Scientist: The target is an MmcQ-like protein from Burkholderiaceae: MVQKNDVVDDWRAFCLSMPAAIEDMPFGPEVLVYKVAGKVFALLAWQDEPPRMNLKCEPNLALSLRQEYPSVTGGYHMNKKHWNTVQLDGVIDEETIQDWVRASYDLVYLSLPKKIQQQMLSMTYEV

The starting binder is a nanobody: DVQLVESGGGLVQPGGSLRLSCAASESIFGFNLMAWYRQGPGEQRELVAVIFSSGNTIYADSVKGRFTISRDNAKNMVYLLMSNLRPEDTAVYYCNRAGLDPWGQGTQVTVSS

Predicted starting complex, target first:
Amino acid sequence: MVQKNDVVDDWRAFCLSMPAAIEDMPFGPEVLVYKVAGKVFALLAWQDEPPRMNLKCEPNLALSLRQEYPSVTGGYHMNKKHWNTVQLDGVIDEETIQDWVRASYDLVYLSLPKKIQQQMLSMTYEV
Amino acid sequence: DVQLVESGGGLVQPGGSLRLSCAASESIFGFNLMAWYRQGPGEQRELVAVIFSSGNTIYADSVKGRFTISRDNAKNMVYLLMSNLRPEDTAVYYCNRAGLDPWGQGTQVTVSS
């Protein structure tokens, strides 16, 4: 049986499964922030009904997703060119949203200085 | 640094087919999303097709049912099969990692009678 708390816990676990990801609460406990090397790749507003997630997205794809999915809108309190907000309402399947989380992570990771990327790659795979 | 090399473009009659290829020069960490873009004369670069590591795809409305994106992760290759080509498909086609630098040189597709 799936309940709201299980859904939120599943998304927390998924975001933390990204290499070297950490969870933070810089704005208090209402929003969980997921970072890699100090840069945000996901925000989870877990107390909303439904819960929602902000994800970084390539600008052209971001517009296409908003057109394709009613549950996807411009990033709430974020740069709307680069961020989408996704309603976690069960309408969009988990595998699809997981694709978007991985894509957000990749954008952030690949924007890091090459030296930082190399350091993270060494530590991540050696642990 | 990753190099992206597009190939397979050319001159083709309306209704024809082409298969574009994109080769990455090295292993790419986070190869979760690859895309094809195109840019016509005097136009902005537009998204054509996206493929995720899951195999899920997204297409621009103008190419749905005519174009198929695919990937071979083991070979770091991405493909675009274009069928039933129209003059408005004339453009330089680029493959890319979610709009990030670097961009390749692209491959020219020209559809004319």

Where do they meet?

Colleague: Mostly along target helices. Numbering runs sequentially along each chain, with no antibody scheme. The binder's CDR1 meets target Arg102 and Asp106, CDR2 covers target Leu61, Leu65, Asp99 and Trp100, and CDR3 rests on target Leu107 and Leu110. The framework contributes too. All structures and outcomes here are computed, with no measurements behind them.

Scientist: Were the binder to carry N32F, how would it fare?

Colleague: Likely worse than the start, which remains the incumbent. In CDR1, Asn32 hydrogen-bonds to target Asp106. Phenylalanine still touches target Arg102 and Asp106 but cannot make that side-chain bond. Binder Ala98 gains contact with target Leu107, apparently without compensating.

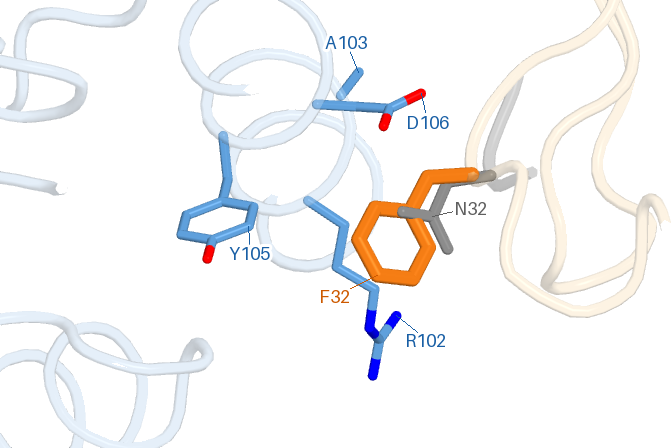
N32F beside target Arg102 and Asp106, with the old side chain gray, the new one orange and target residues blue. Dashes in these pictures mark polar contacts in a single prediction; the text follows the consensus of the predictions, so the two can differ.

Scientist: What happens to binding with I58L?

Colleague: Predicted binding stays about the same, so the incumbent stands. This CDR2 side chain keeps target Leu65 and trades target Leu61 for Glu68, plausibly an even exchange for two similarly sized hydrophobic isomers.

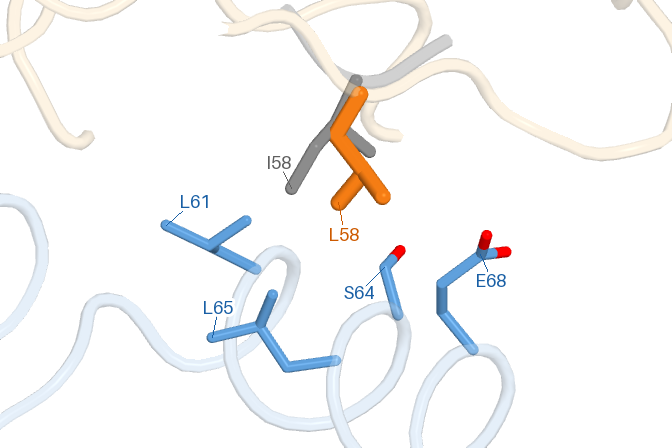
I58L with target Leu61, Leu65 and Glu68.

Scientist: Should I prioritize F29K?

Colleague: Yes, predicted binding rises, and this becomes the incumbent. Neither side chain at this CDR1 position steadily touches the target. Elsewhere, binder Arg97 gains a salt bridge to target Asp106, and binder Asn32 a hydrogen bond to the backbone of target Arg102. The benefit seems indirect, perhaps through how the loop sits.

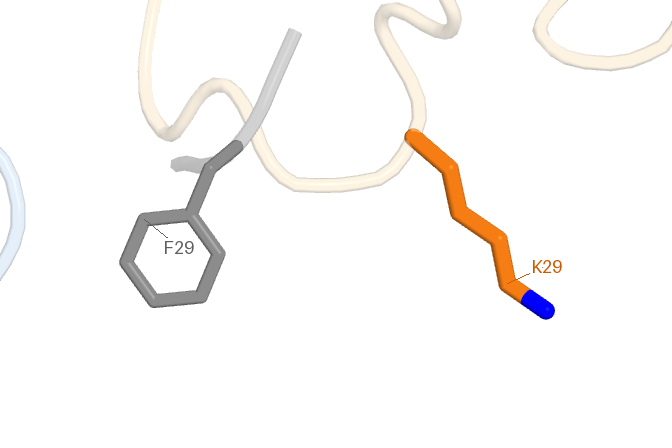
F29K, with the old binder laid onto the new pose and no target residue near enough to draw.

Scientist: Predict the consequence of N32R+L33I+L100M for target engagement.

Colleague: Probably far weaker engagement, with no reliable bound arrangement to inspect. In the incumbent, binder Asn32 bonds to target Arg102 and Asp106, binder Leu33 touches target Ala103, and CDR3's Leu100 covers target Leu107 and Leu110. An arginine near target Arg102 could be repelled, but the three mutations aren't separated.

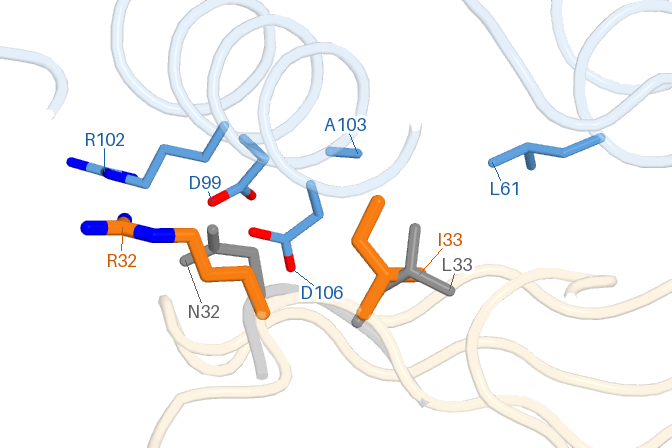
N32R+L33I laid onto the earlier pose, near target Arg102, Ala103 and Asp106.

Scientist: What is the expected outcome of L33M+R97F?

Colleague: Diminished binding is expected. CDR1's Met33 keeps target Ala103 and also reaches target Leu61. CDR3's Phe97 still lies against target Leu110 but has no charge to pair with target Asp106, and binder Asn32 loses its bond to the target backbone. The missing salt bridge is a plausible cause, though Met33 may contribute.

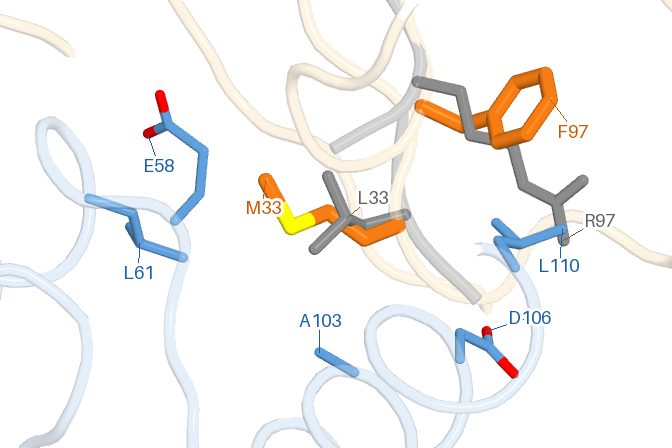
L33M+R97F with target Leu61, Ala103, Asp106 and Leu110.

Scientist: Does F52L+N56G give the target a stronger partner than the incumbent?

Colleague: No, a far weaker one is predicted, and its placement is uncertain. In the incumbent's CDR2, Phe52 rests against target Asp99 and Trp100, while Asn56 hydrogen-bonds to that aspartate. Leucine lacks the flat ring, and glycine removes the amide and may loosen the loop. Either could matter.

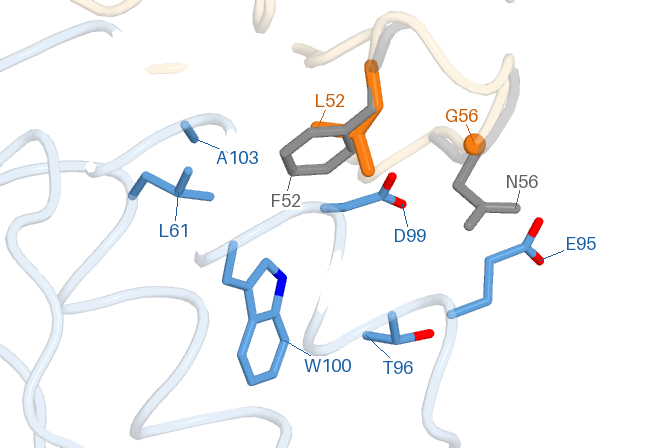
F52L+N56G laid onto the earlier pose, near target Asp99 and Trp100.

Scientist: How would a binder carrying F31Q+V50S+I58V fare?

Colleague: Likely far worse, and no convincing complex emerges. Beforehand, CDR1's Phe31 only grazes target Asp106. In CDR2, Val50 brushes target Leu61 and Ile58 sits against it. Smaller or more polar side chains might leave that leucine poorly covered, but no single mutation can be blamed.

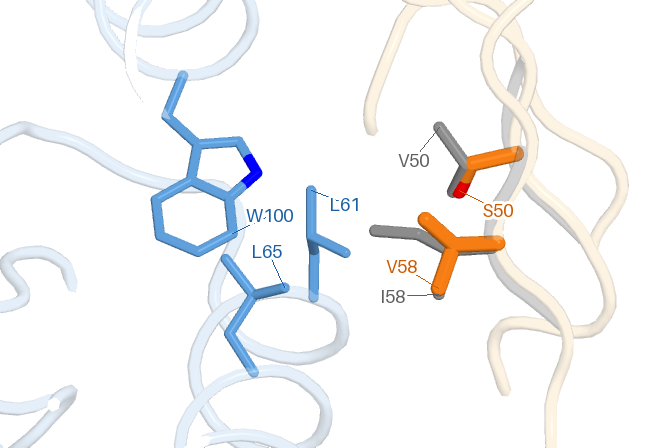
V50S+I58V laid onto the earlier pose, near target Leu61, Leu65 and Trp100.

Scientist: Suppose N32R+R97S goes in. What happens?

Colleague: Predicted binding decreases sharply. Binder Arg32 keeps a backbone hydrogen bond to target Asp106 but loses the asparagine's other bonds and brings positive charge close to target Arg102. Binder Ser97 holds neither Asp106 nor Leu110 on the target. Repulsion and a lost salt bridge may compound each other.

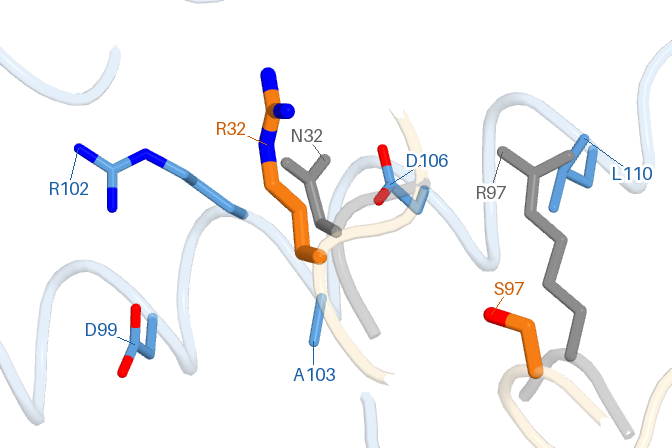
N32R+R97S with target Arg102, Asp106 and Leu110.

Scientist: Does R97M alone deserve priority?

Colleague: No, predicted binding falls. Methionine is long but neutral, and loses both the salt bridge to target Asp106 and the contact with target Leu110. Binder Asn32 also gives up hydrogen bonds to target Arg102 and Asp106, gaining one to the backbone of target Asp99. This single mutation suggests that Arg97 itself supports the binder's grip here.

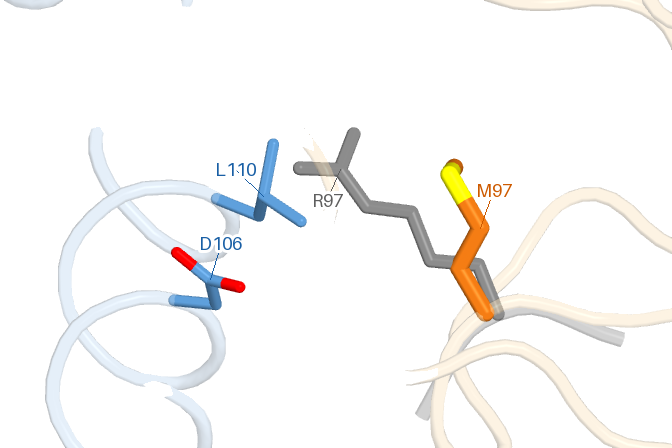
R97M with target Asp106 and Leu110.

Scientist: What would G30N+N32Y+S53Y do to engagement?

Colleague: Stronger engagement is predicted, making this the incumbent. Binder Asn30, like the glycine, only skims target Asp106. Binder Tyr32 retains just the backbone hydrogen bond to that aspartate but extends its packing to target Tyr105. CDR2's Tyr53 lies against target Arg102, which serine hardly reaches. Binder Phe52 also gains target Leu61, and the backbone of binder Ser54 bonds to target Asp99. Broader packing may explain the gain, though this variant cannot apportion credit.

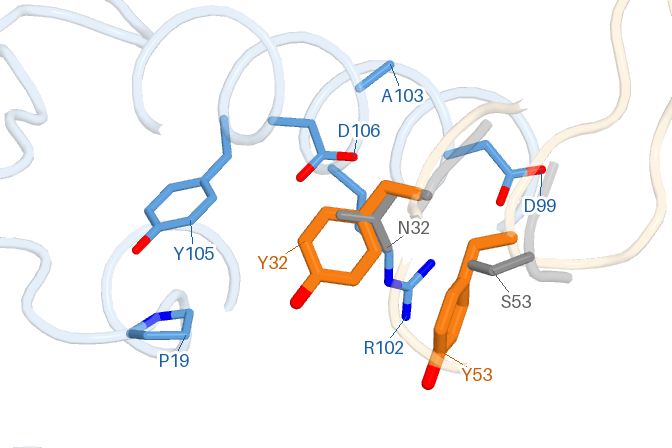
N32Y+S53Y with target Arg102, Tyr105 and Asp106.

Scientist: What should I expect from the reversion Y53S?

Colleague: Diminished predicted binding, so Tyr53 stays. Serine scarcely reaches target Arg102, and three recent gains vanish: binder Tyr32 against target Tyr105, binder Phe52 against target Leu61, and binder Ser54's backbone bond. This isolates a contribution from Tyr53, probably because its ring offers the target's arginine a broad surface.

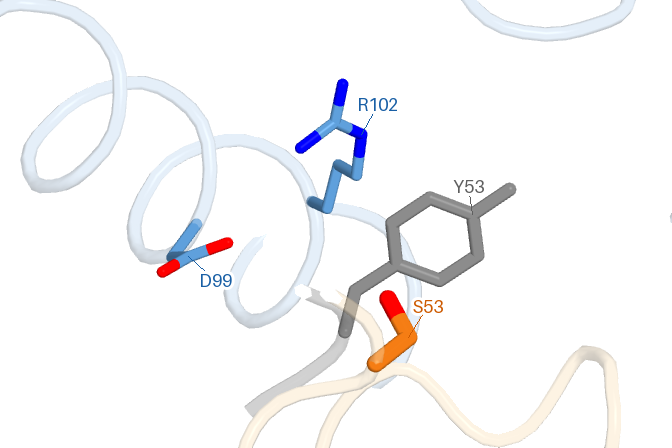
Y53S with target Asp99 and Arg102.

Scientist: Does Y32A+L100T make a stronger partner?

Colleague: Yes, a stronger one is predicted, and it becomes the incumbent. Binder Ala32 touches target Arg102, Asp106 and now Ala103, giving up target Tyr105 and the backbone bond. Binder Thr100 only brushes target Leu107 and Leu110, which the leucine covers. Binder Leu33 and Ile58 lose target Ala103 and Leu61, respectively. These changes, mostly losses, don't explain the improvement, and neither mutation is isolated.

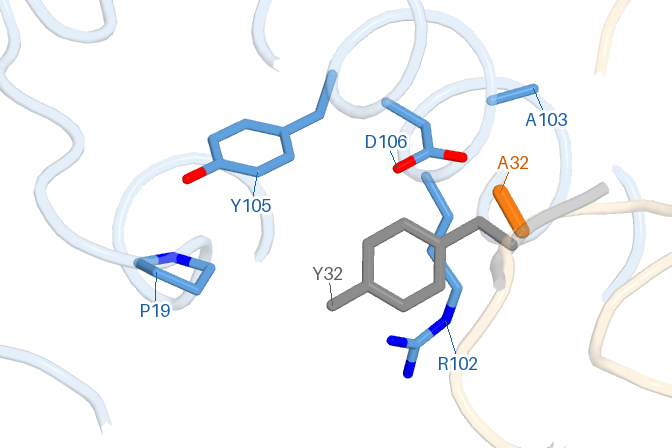
Y32A with target Arg102, Ala103, Tyr105 and Asp106.

Scientist: How would F52W fare against that incumbent?

Colleague: Likely worse. Tryptophan touches the same target residues as phenylalanine: Leu61, Asp99 and Trp100. However, binder Asn56 loses a hydrogen bond to target Thr96, and binder Ile58 leaves target Leu65. The larger ring may displace its CDR2 neighbours.

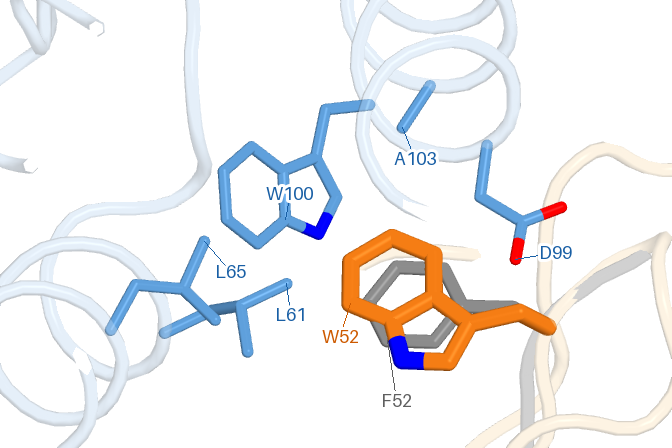
F52W with target Leu61, Leu65, Asp99 and Trp100.

Scientist: What happens on introducing V50L+Y53R+R97P?

Colleague: Computed binding drops steeply. Binder Leu50 meets target Leu61 more fully, but binder Leu47 and Phe52 lose it. Binder Arg53 replaces ring packing with a like charge beside target Arg102. Binder Pro97 forfeits the salt bridge and most contact with target Leu110, which binder Phe31 now meets. Both charge changes look unfavourable, though their shares are unknown.

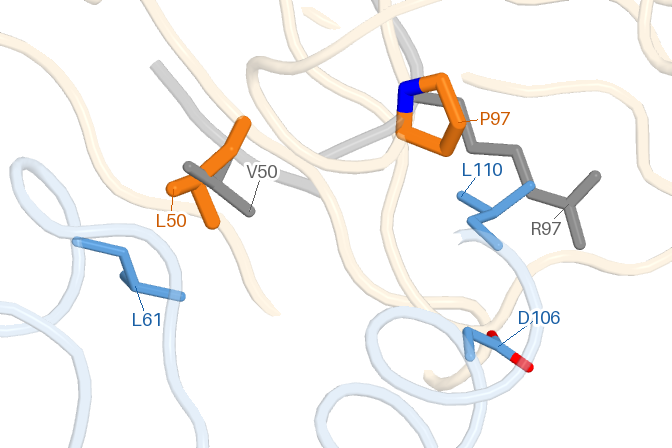
V50L+R97P with target Leu61, Asp106 and Leu110.

Scientist: Should F52Y+S54D be a priority?

Colleague: No, predicted binding falls greatly, without a dependable bound structure. The incumbent's Ser54 touches target Glu95 and hydrogen-bonds to target Asp99, so aspartate would probably face repulsion. Binder Tyr52 adds a hydroxyl to a ring that sits by target Leu61 and Trp100, which might also cost something.

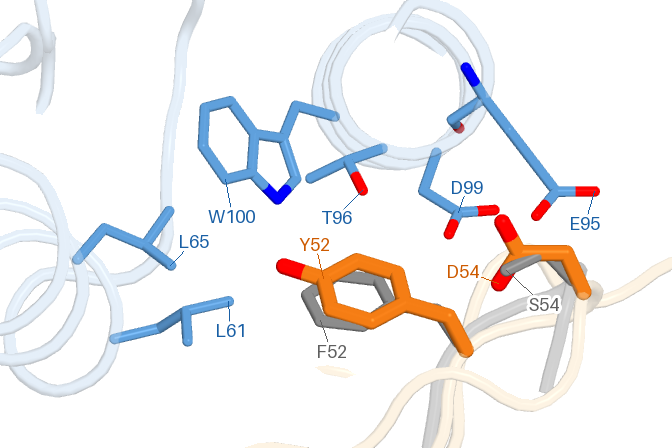
F52Y+S54D laid onto the earlier pose, near target Leu61, Glu95, Asp99 and Trp100.

Scientist: Predict the effect of A32H+V50W on engagement.

Colleague: Probably much weaker engagement. Unlike alanine, binder His32 hydrogen-bonds to target Asp106 and the backbone of target Arg102. Binder Trp50 spreads over target Glu58, Asn60 and Leu61, where valine only grazes the leucine, but framework Tyr37 and Leu47 lose their packing there. Crowding by tryptophan is plausible, although histidine isn't cleared.

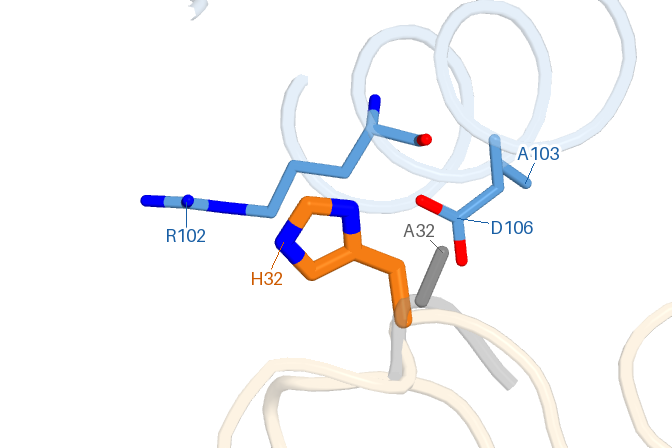
A32H with target Arg102, Ala103 and Asp106.

Scientist: Which design comes out best overall?

Colleague: The one carrying F29K+G30N+N32A+S53Y+L100T, predicted to bind far better than the start, with a confidently modelled interface: DVQLVESGGGLVQPGGSLRLSCAASESIKNFALMAWYRQGPGEQRELVAVIFYSGNTIYADSVKGRFTISRDNAKNMVYLLMSNLRPEDTAVYYCNRAGTDPWGQGTQVTVSS

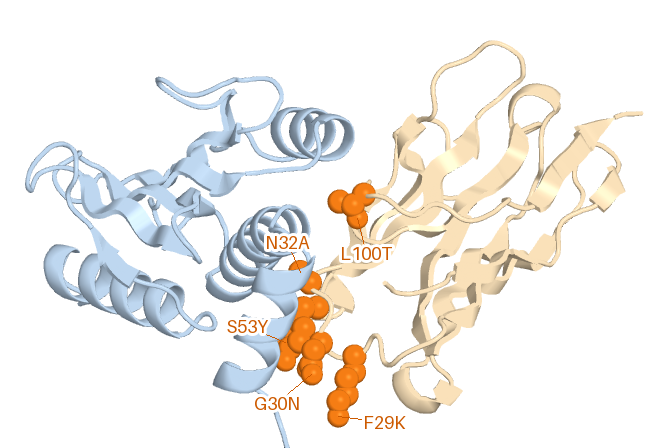
The final complex, with the target pale blue, the binder pale orange and side chains that differ from the start as orange spheres.

Scientist: What does this target want from a binder?

Colleague: The predictions favour binder Arg97 pairing with target Asp106, binder Tyr53 against target Arg102, and binder Phe52, rather than tryptophan, over target Leu61, Asp99 and Trp100. Single mutations support all three.

With less certainty, they favour neutral hydrogen bonders at binder positions 54 and 56, facing target Asp99, and modest hydrophobic side chains at binder positions 50 and 58. Binder position 32 needs no side-chain hydrogen bond: alanine serves alongside Thr100. Binder Lys29 seems to help indirectly. Framework Tyr37 and Leu47 supply packing, while binder Asp1 and Lys64 pair with target Lys114 and Glu68, though no variant tests these four.

Judging from combined mutations, the predictions argue against positive charge beside target Arg102, negative charge beside target Glu95 and Asp99, and bulk at binder position 50 that displaces framework contacts.